User: How can an antibody grip a site made largely of loops, where acidic side chains lie among aromatic rings and exposed backbone? The target is a cysteine-rich CPCC domain-containing protein from Bacillota.

Target: MENICPVCNYNKLFEPPYDSDGYGSDEICPCCGFQFGCDDYPDKMESQRRWREEWIKKGCIWFSKGRPAPYQWNAKEQLNKKND

Starting antibody Fv: VH: EVQLVESGGGLVQPGGSLRLSCAASGFTVSDDKMNWVRQAPGKGLEWVGEIDAEERFGTTHYAESVKGRFTISRDDSKNSLYLQMNSLKTEDTAVYYCARAGRLYDSDGYNPNRESPWGQGTTVTVSS VL: DIVMTQTPLSLSVTPGQPASISCKSSQSFVRRSRKRRINWVLQKPGQSPQRLIYEASNLDSGVPDRFSGSGSGTDFTLKISRVEAEDVGVYYCMQPFHLWTFGQGTKLEIK

Modelled complex:
Amino acid sequence: MENICPVCNYNKLFEPPYDSDGYGSDEICPCCGFQFGCDDYPDKMESQRRWREEWIKKGCIWFSKGRPAPYQWNAKEQLNKKND
Amino acid sequence: EVQLVESGGGLVQPGGSLRLSCAASGFTVSDDKMNWVRQAPGKGLEWVGEIDAEERFGTTHYAESVKGRFTISRDDSKNSLYLQMNSLKTEDTAVYYCARAGRLYDSDGYNPNRESPWGQGTTVTVSS
Amino acid sequence: DIVMTQTPLSLSVTPGQPASISCKSSQSFVRRSRKRRINWVLQKPGQSPQRLIYEASNLDSGVPDRFSGSGSGTDFTLKISRVEAEDVGVYYCMQPFHLWTFGQGTKLEIK
């Protein structure tokens, strides 16, 4: 289980977004604003997909005020990131 | 002081339409998730729908009993929330409340906004 | 959908005596931080609902300390150590994490 947001691919979550039973962490991704276990209603995969589309459409704006974006953060690089 | 005031209720025939308003003061309505909740005479509380904060894309959800007939919107210039009700049925007769949900968490695991006011309600009666 | 079930649905209590209301959810709210907890809402006669307790155990501003809340997972409890006349009304548990869901309500009356 990795600390990676399945919506925007941000990789520094405080905890895995879902546990081994599929329950959400309640963490709000600081990058895209998706809250695991809350915003995935009624369909997890579809809710994540729609959230990603809206986030991209709005210009990939960094969500959190209390957890600032990493230095030189780049949304395109993050979205295209593979397992590196 | 944080306040919510509902208005726009009244008597309407089945199949009619009505628009409810919720005026907010003491906070910016687009910063929080807002809910509509109703209470039929002698009954419990029933959630009607929500509109999320603008920074979370103003996403809306509705109870199945009202989906397709009711629409929630905001007007930032008036700091107000609206419930447009179409194709009204006698089962929609209720007192309607708006309520601030707020966030229980932000990205730091804490939402400092602990005030969760409800309005005083506006009555909708749907009868022939 | 989450179902919130309250027991009892009605309580008649002698002033000065304790009261206890149970709320059970159809889904567990246990999370890593254990911060996912329910709220209690009170609707006094002729008034709009108002939040009484948030996150299972935190009293809202102005709520007397004779009120307390506890629980986690699927089972939550509201207690009043000594019921007073001003406590009459309908108590609802509700979950605020998904689409809001209320229990049926528990009507508290004075004997």
């Amino acid at each position: 289980m990795e600390n990676i947001c399945p919506v925007c691919n941000y990789n520094k979550l405080f905890e895995p977004p879902y546990d081994s039973d599929g329950y959400g962490s309640d963490e709000i991704c600081p990058c895209c604003g998706f809250q695991f276990g809350c915003d995935d209603y009624p369909d997890k995969m579809e809710s994540q997909r729609r959230w990603r589309e809206e986030w991209i459409k709005k210009g990939c704006i960094w969500f959190s005020k209390g957890r600032p974006a990493p230095y030189q953060w780049n949304a395109k690089e993050q979205l295209n990131k593979k397992n590196d | 002081e944080v306040q919510l005031v509902e208005s726009g209720g009244g008597l309407v025939q089945p199949g009619g339409s009505l628009r409810l308003s919720c005026a907010a003061s003491g906070f910016t309505v687009s910063d929080d998730k807002m809910n509509w909740v109703r209470q039929a005479p002698g009954k419990g509380l029933e959630w009607v729908g929500e509109i999320d904060a603008e920074e979370r894309f103003g996403t809306t959800h509705y109870a199945e009993s009202v989906k397709g007939r009711f629409t929630i919107s905001r007007d930032d210039s008036k700091n107000s929330l609206y419930l447009q009700m179409n194709s009204l049925k006698t089962e929609d007769t209720a007192v309607y409340y708006c309520a601030r949900a707020g966030r229980l968490y932000d990205s730091d695991g804490y939402n400092p906004n602990r005030e969760s006011p409800w309005g005083q309600g506006t009555t909708v009666t749907v009868s022939s | 959908d989450i179902v919130m079930t309250q027991t009892p649905l009605s309580l008649s209590v002698t002033p000065g005596q304790p009261a206890s209301i149970s709320c059970k959810s159809s889904q567990s709210f246990v999370r890593r931080s254990r911060k996912r907890r329910i709220n209690w809402v009170l609707q006094k006669p002729g008034q709009s609902p108002q939040r009484l307790i948030y996150e299972a155990s935190n009293l809202d501003s102005g709520v007397p300390d004779r009120f307390s809340g506890s629980g986690s997972g699927t089972d939550f409890t509201l207690k009043i150590s000594r019921v007073e006349a001003e406590d009459v009304g309908v108590y609802y548990c509700m979950q605020p994490f998904h689409l809001w869901t209320f229990g049926q309500g528990t009507k508290l009356e004075i004997k």

Advisor: It has to cover nonpolar surface while giving partners to the polar groups it takes out of water. Every structure and outcome here is a computed prediction, with no measurement behind it. H: and L: mark the binder's heavy and light chains, and target residues have no prefix. Numbering runs sequentially along each chain.

User: What happens with H:D106->Y in CDR-H3 and L:F97->L in CDR-L3?

Advisor: The predicted effect is negative, so the start remains the working design. Before and after, the heavy position only grazes I28 and the light position only grazes C38. The pose shifts, adding a hydrogen bond from H:D108 to S64 and a salt bridge from L:R37 to D26, so the contacts do not explain the decline.

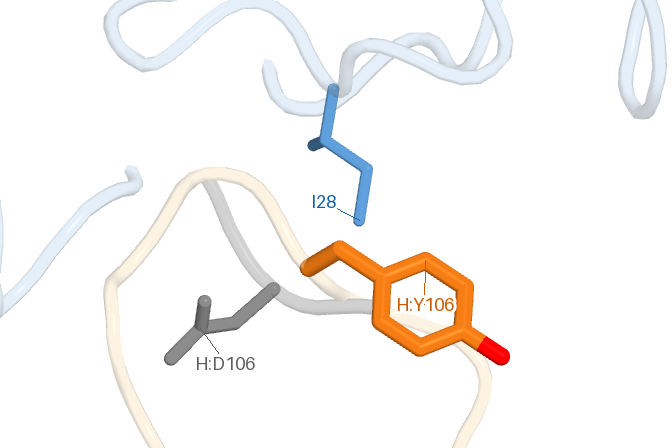
H:D106->Y is shown near I28, with the old side chain gray, the new one orange and target residues blue. Dashes in these pictures mark polar contacts in a single prediction; a bond that most other predictions lack is treated as absent in the text.

User: How about H:F57->D, H:Y105->V and L:R31->N?

Advisor: Computed binding goes down sharply, and the variant has no reliable pose. In the working design, H:F57 of CDR-H2 lies against the helical residues W51, E54, W55 and K58, L:R31 pairs with D26, and H:Y105 has no stable contact. Putting a carboxylate where a ring covers that helix is a plausible cause, though the substitutions cannot be separated.

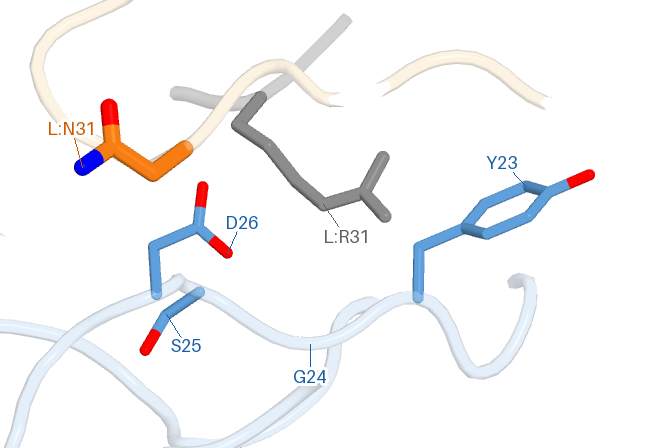
L:R31->N is laid onto the earlier pose beside Y23, G24, S25 and D26.

User: And H:R56->W with H:D106->M?

Advisor: This pair is predicted to be very harmful, leaving no dependable pose. H:R56 forms a salt bridge with D39, hydrogen-bonds to the G33 backbone and rests against W51 and F63. Tryptophan offers surface but no positive charge, which probably matters more than changing H:D106, with its marginal contact to I28.

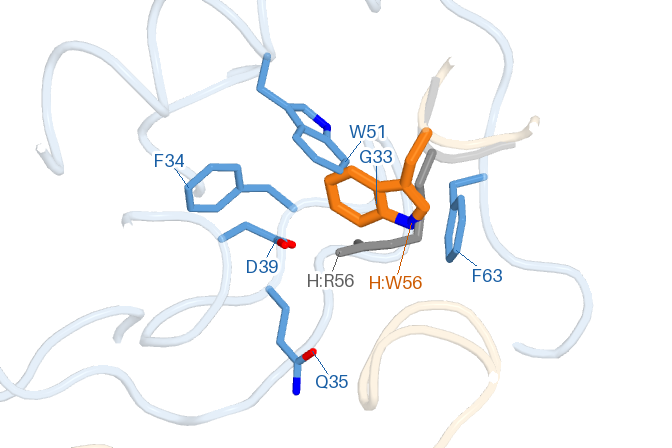
H:R56->W is laid onto the earlier pose among G33, D39, W51 and F63.

User: What do H:Y105->K and H:S107->F do?

Advisor: Computed binding stays about level, and neither is kept. H:S107 touches P30 and hydrogen-bonds to S64, whereas phenylalanine lies against I28 and F63, perhaps an even trade of polar for nonpolar contact. Neither H:Y105 nor the lysine engages the target steadily.

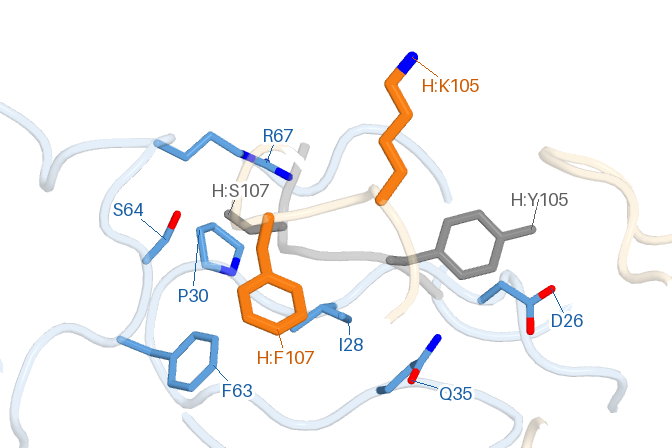
H:S107->F and H:Y105->K appear with I28, P30, F63 and S64.

User: What about H:E55->A and L:R31->K?

Advisor: The predicted effect is positive, and this variant becomes the working design. Alanine keeps the glutamate's contact with F63, while lysine gives up the arginine's D26 salt bridge and just brushes Y23. As the pose shifts, L:R32 gains a backbone hydrogen bond with G24 and contact with Y41, H:D31 meets K65, and H:D52 no longer sits near the like charge of D39. Reduced repulsion may contribute, but neither substitution can be credited alone.

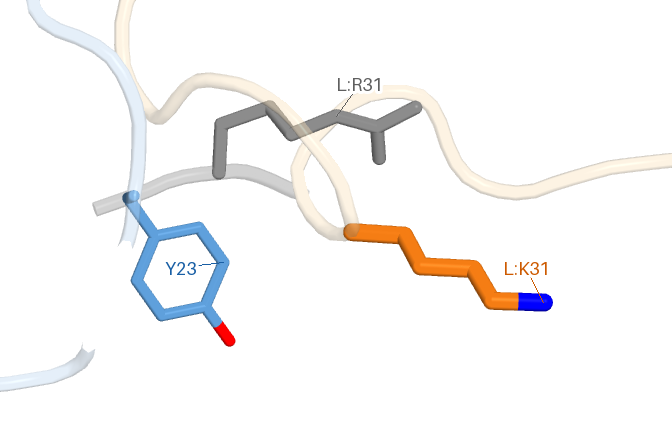
L:R31->K is shown near Y23, with the old binder laid onto the new pose.

User: From there, what of H:R56->Y, H:Y105->A and L:S33->D?

Advisor: The predicted effect is strongly negative, with no trustworthy pose. Tyrosine cannot reproduce the arginine's salt bridge to D39, and alanine removes a ring that now rests on D26 and E27. L:S33 hydrogen-bonds to D26 and the G24 backbone, so aspartate there would probably be repelled. Any of these could contribute.

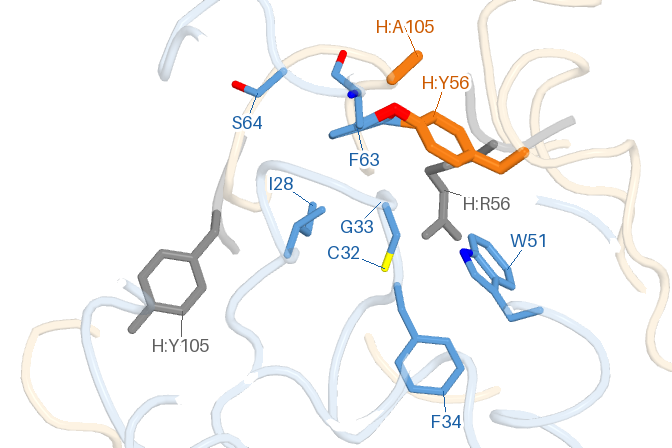
H:R56->Y and H:Y105->A appear with I28, G33, W51 and F63.

User: How do H:L104->D and H:S107->T fare?

Advisor: They are predicted to be harmless but bring no gain, so the working design stands. The pose is different, and threonine lacks the serine's contacts with F63 and S64, suggesting that those are dispensable. Neither H:L104 nor the aspartate holds a contact.

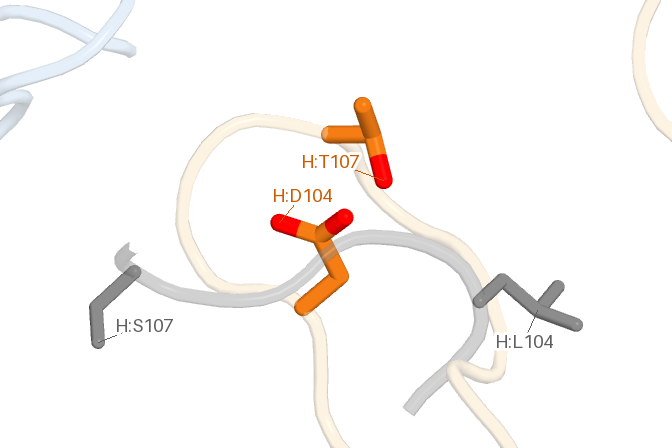
H:S107->T and H:L104->D are shown with the old binder laid onto the new pose and no target residue close enough to draw.

User: And H:R56->S with L:K31->I?

Advisor: Computed binding goes down steeply, and no convincing pose emerges. L:K31 only skims Y23, so the likelier cause is losing H:R56. Serine is neutral and seems too short to connect G33, D39, W51 and F63.

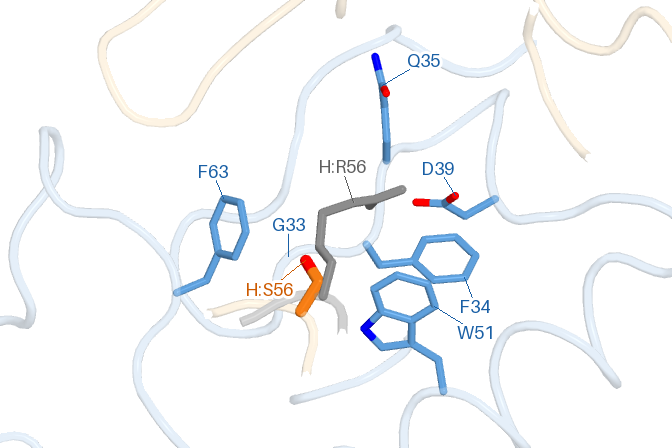
H:R56->S is shown with G33, D39, W51 and F63.

User: What comes of H:L104->N, L:V30->S and L:F97->L?

Advisor: The predicted effect is neutral, and the variant is set aside. H:N104 has no steady partner, like the leucine, and the faint contacts of L:V30 with Y23 and L:F97 with C38 disappear. In a shifted pose, L:R32 trades G24 and Y41 for a salt bridge with E15, and H:Y105 reaches F63, so gains may offset losses.

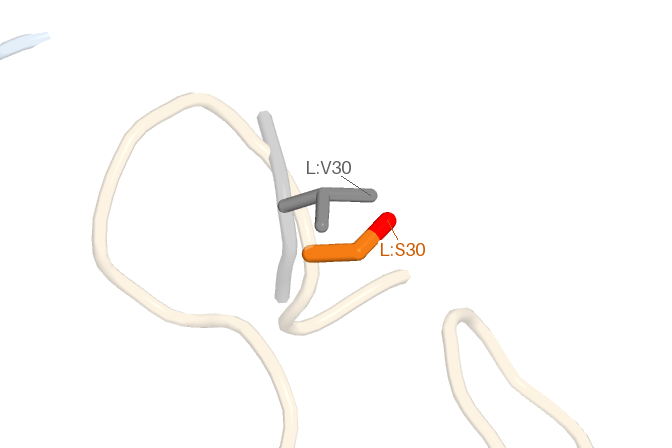
L:V30->S is shown with the old binder laid onto the new pose and no target residue in drawing range.

User: What about H:F57->Y and L:R34->I?

Advisor: Together they are predicted to be very harmful. Tyrosine keeps the ring's helix contacts, but isoleucine loses the arginine's salt bridges to D19 and D21 and its contact with Y23. Nearby in CDR-L1, the links from L:R32 to G24, L:S33 to D26 and L:K35 to E15 also vanish. That loop's loosened hold may explain the drop, although a cost from the added hydroxyl cannot be excluded.

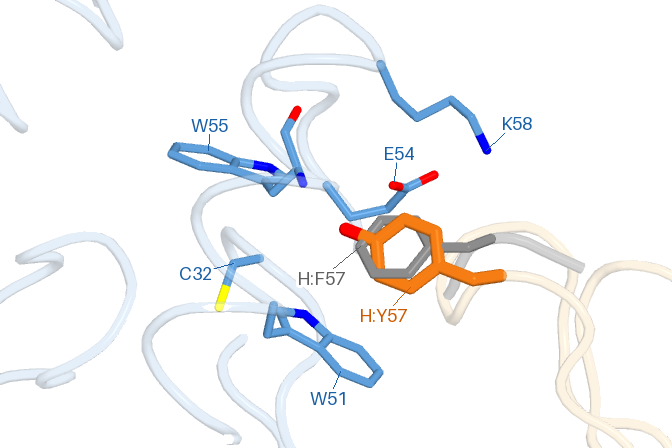
H:F57->Y appears with C32, W51, E54, W55 and K58.

User: How does the design respond to L:R37->Y, L:P96->D and L:F97->L?

Advisor: Computed binding goes up, and all three enter the working design. Where L:R37 has no stable contact, tyrosine hydrogen-bonds to D26 and lies against D26 and C38, a fitting use of a hydroxyl on a ring. L:L97 settles against C38, which the phenylalanine only grazes, while neither L:P96 nor the aspartate engages the target. The pose shifts, bringing L:Q27 to Y41 and taking L:R34 from D19 and D21. Better coverage around C38 is a plausible reason, though no substitution is isolated.

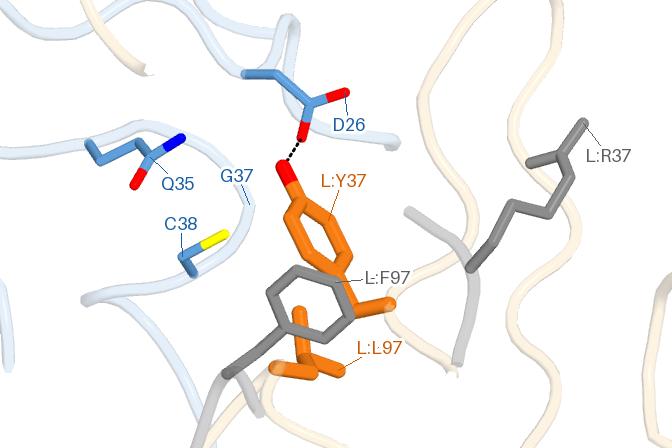
L:R37->Y and L:F97->L appear with D26, Q35, G37 and C38, with the old binder laid onto the new pose.

User: And H:Y110->M with L:R34->L?

Advisor: Computed binding is essentially unchanged, so neither is adopted. H:Y110 and the methionine both lack steady contacts. Leucine loses the arginine's current links to E15 and S25, but L:R36 gains a salt bridge with D26 and L:L99 meets Y41, which may compensate. In this setting, L:R34 appears replaceable.

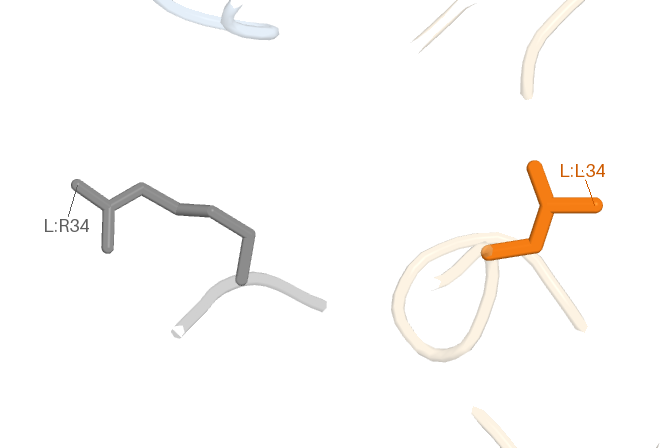
L:R34->L is shown with the old binder laid onto the new pose and no target residue near enough to draw.

User: What do H:R56->T and L:Y37->P do?

Advisor: Their predicted effect is strongly negative. Threonine still touches W51 and F63 but loses the bonds to G33 and D39. Proline gives up the tyrosine's contacts with D26 and C38, and the L:K35 backbone loses its hydrogen bond to D26. Polar anchors go on both chains, so both substitutions may be responsible.

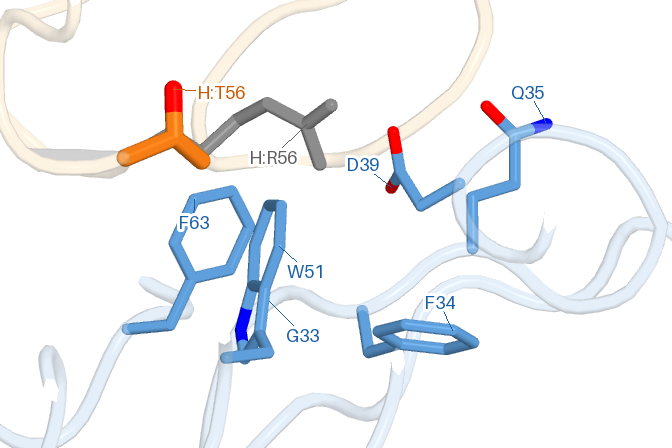
H:R56->T is shown among G33, D39, W51 and F63.

User: How about H:L104->G and H:G109->S?

Advisor: This pair is predicted to be helpful and is carried forward. H:G109 merely brushes I28, whereas serine rests on F14, makes a backbone-to-backbone hydrogen bond with I28 and hydrogen-bonds to R67. H:R103 also gains a bond to Q35, though L:Q27 leaves Y41. A small polar residue seems to suit this mixed surface. Neither H:L104 nor the glycine has a steady contact, but added flexibility might help CDR-H3 settle.

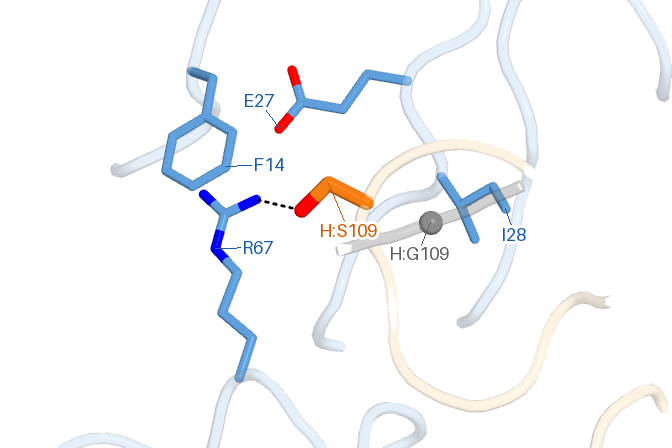
H:G109->S appears with F14, E27, I28 and R67.

User: What happens with H:Y105->I, H:S107->K and H:Y110->F?

Advisor: Computed binding goes down. Isoleucine and lysine turn glancing contacts into closer ones, the former with I28 and F63, the latter with S64, K65 and G66. However, H:Y110 now hydrogen-bonds to E15 and lies on D26 and E27, while phenylalanine only skims I28. Its hydroxyl may matter in this arrangement of the loop, unlike in the earlier one.

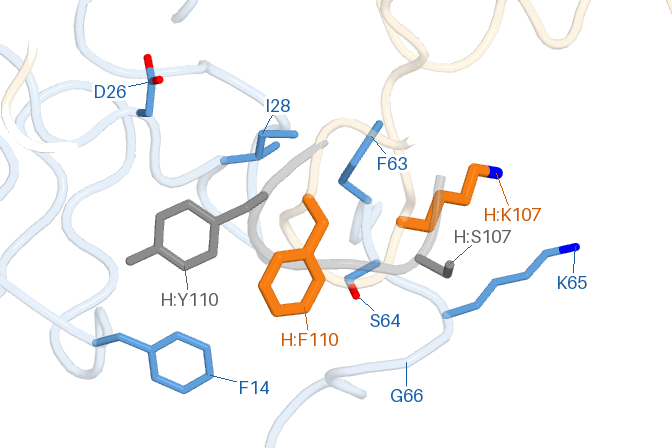
H:S107->K and H:Y110->F are shown with D26, I28, S64, K65 and G66.

User: And H:D106->Y, H:S107->D and H:N111->Y?

Advisor: The combination is predicted to be very harmful. H:D107 gains hydrogen bonds along S64, K65 and G66, and H:D108 pairs with R67. Yet neither new tyrosine holds a contact, so the slight touch of H:D106 on G66 and the bond from H:N111 to Q35 go. H:R103 also releases Q35, and H:S109 loses its bonds to I28 and R67. The loop apparently trades away more valuable contacts than it gains.

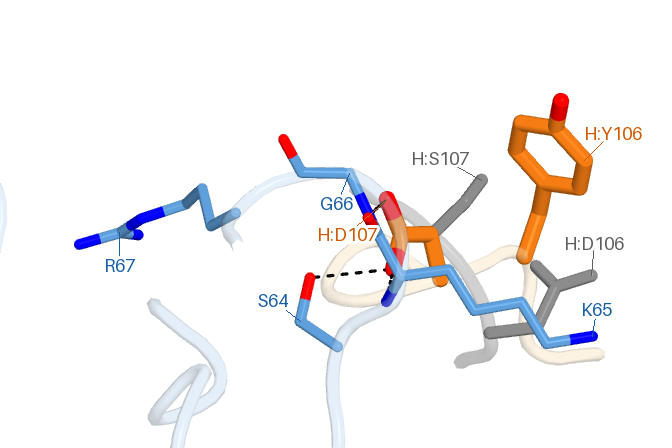
H:S107->D and H:D106->Y appear with S64, K65, G66 and R67.

User: Which design ranks highest overall?

Advisor: It is the working design carrying H:E55->A, H:L104->G, H:G109->S, L:R31->K, L:R37->Y, L:P96->D and L:F97->L. Its predicted binding is far better than the start's, and its interface is modelled with confidence.

Final design: VH: EVQLVESGGGLVQPGGSLRLSCAASGFTVSDDKMNWVRQAPGKGLEWVGEIDAEARFGTTHYAESVKGRFTISRDDSKNSLYLQMNSLKTEDTAVYYCARAGRGYDSDSYNPNRESPWGQGTTVTVSS VL: DIVMTQTPLSLSVTPGQPASISCKSSQSFVKRSRKRYINWVLQKPGQSPQRLIYEASNLDSGVPDRFSGSGSGTDFTLKISRVEAEDVGVYYCMQDLHLWTFGQGTKLEIK

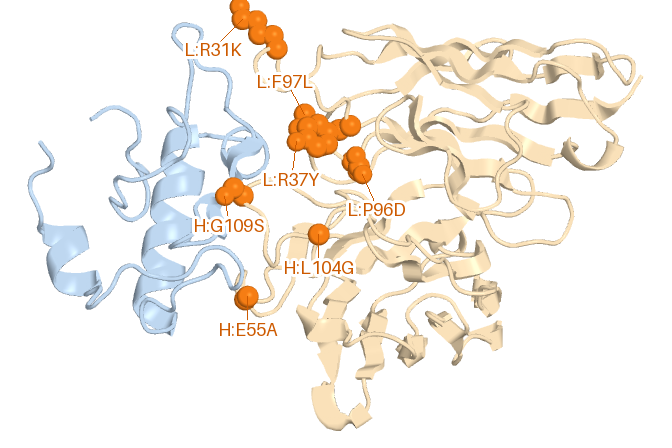
The whole final complex shows the target in pale blue, the binder in pale orange and side chains that differ from the start as orange spheres.

User: So what does this target want from a binder?

Advisor: The predictions favor a CDR-H2 with arginine at H:R56, joining D39 and the G33 backbone beside W51 and F63, and a nonpolar ring at H:F57 against the helix. In CDR-H3 they favor hydrogen bonding: a small H:S109 at I28 and R67, the H:Y110 hydroxyl at E15, and H:R103 and H:N111 at Q35. On the light chain, a positive L:R32 meets E15, the hydroxyls of L:S33 and L:Y37 meet D26, and L:Y37, L:L97 and L:H98 gather around C38.

They argue against replacing H:R56, since every variant that does so fares far worse, and against placing acids at H:F57 or L:S33 or gaining contacts near S64 at the expense of the CDR-H3 bonds. Because substitutions always come in groups here, each single-position preference remains an inference.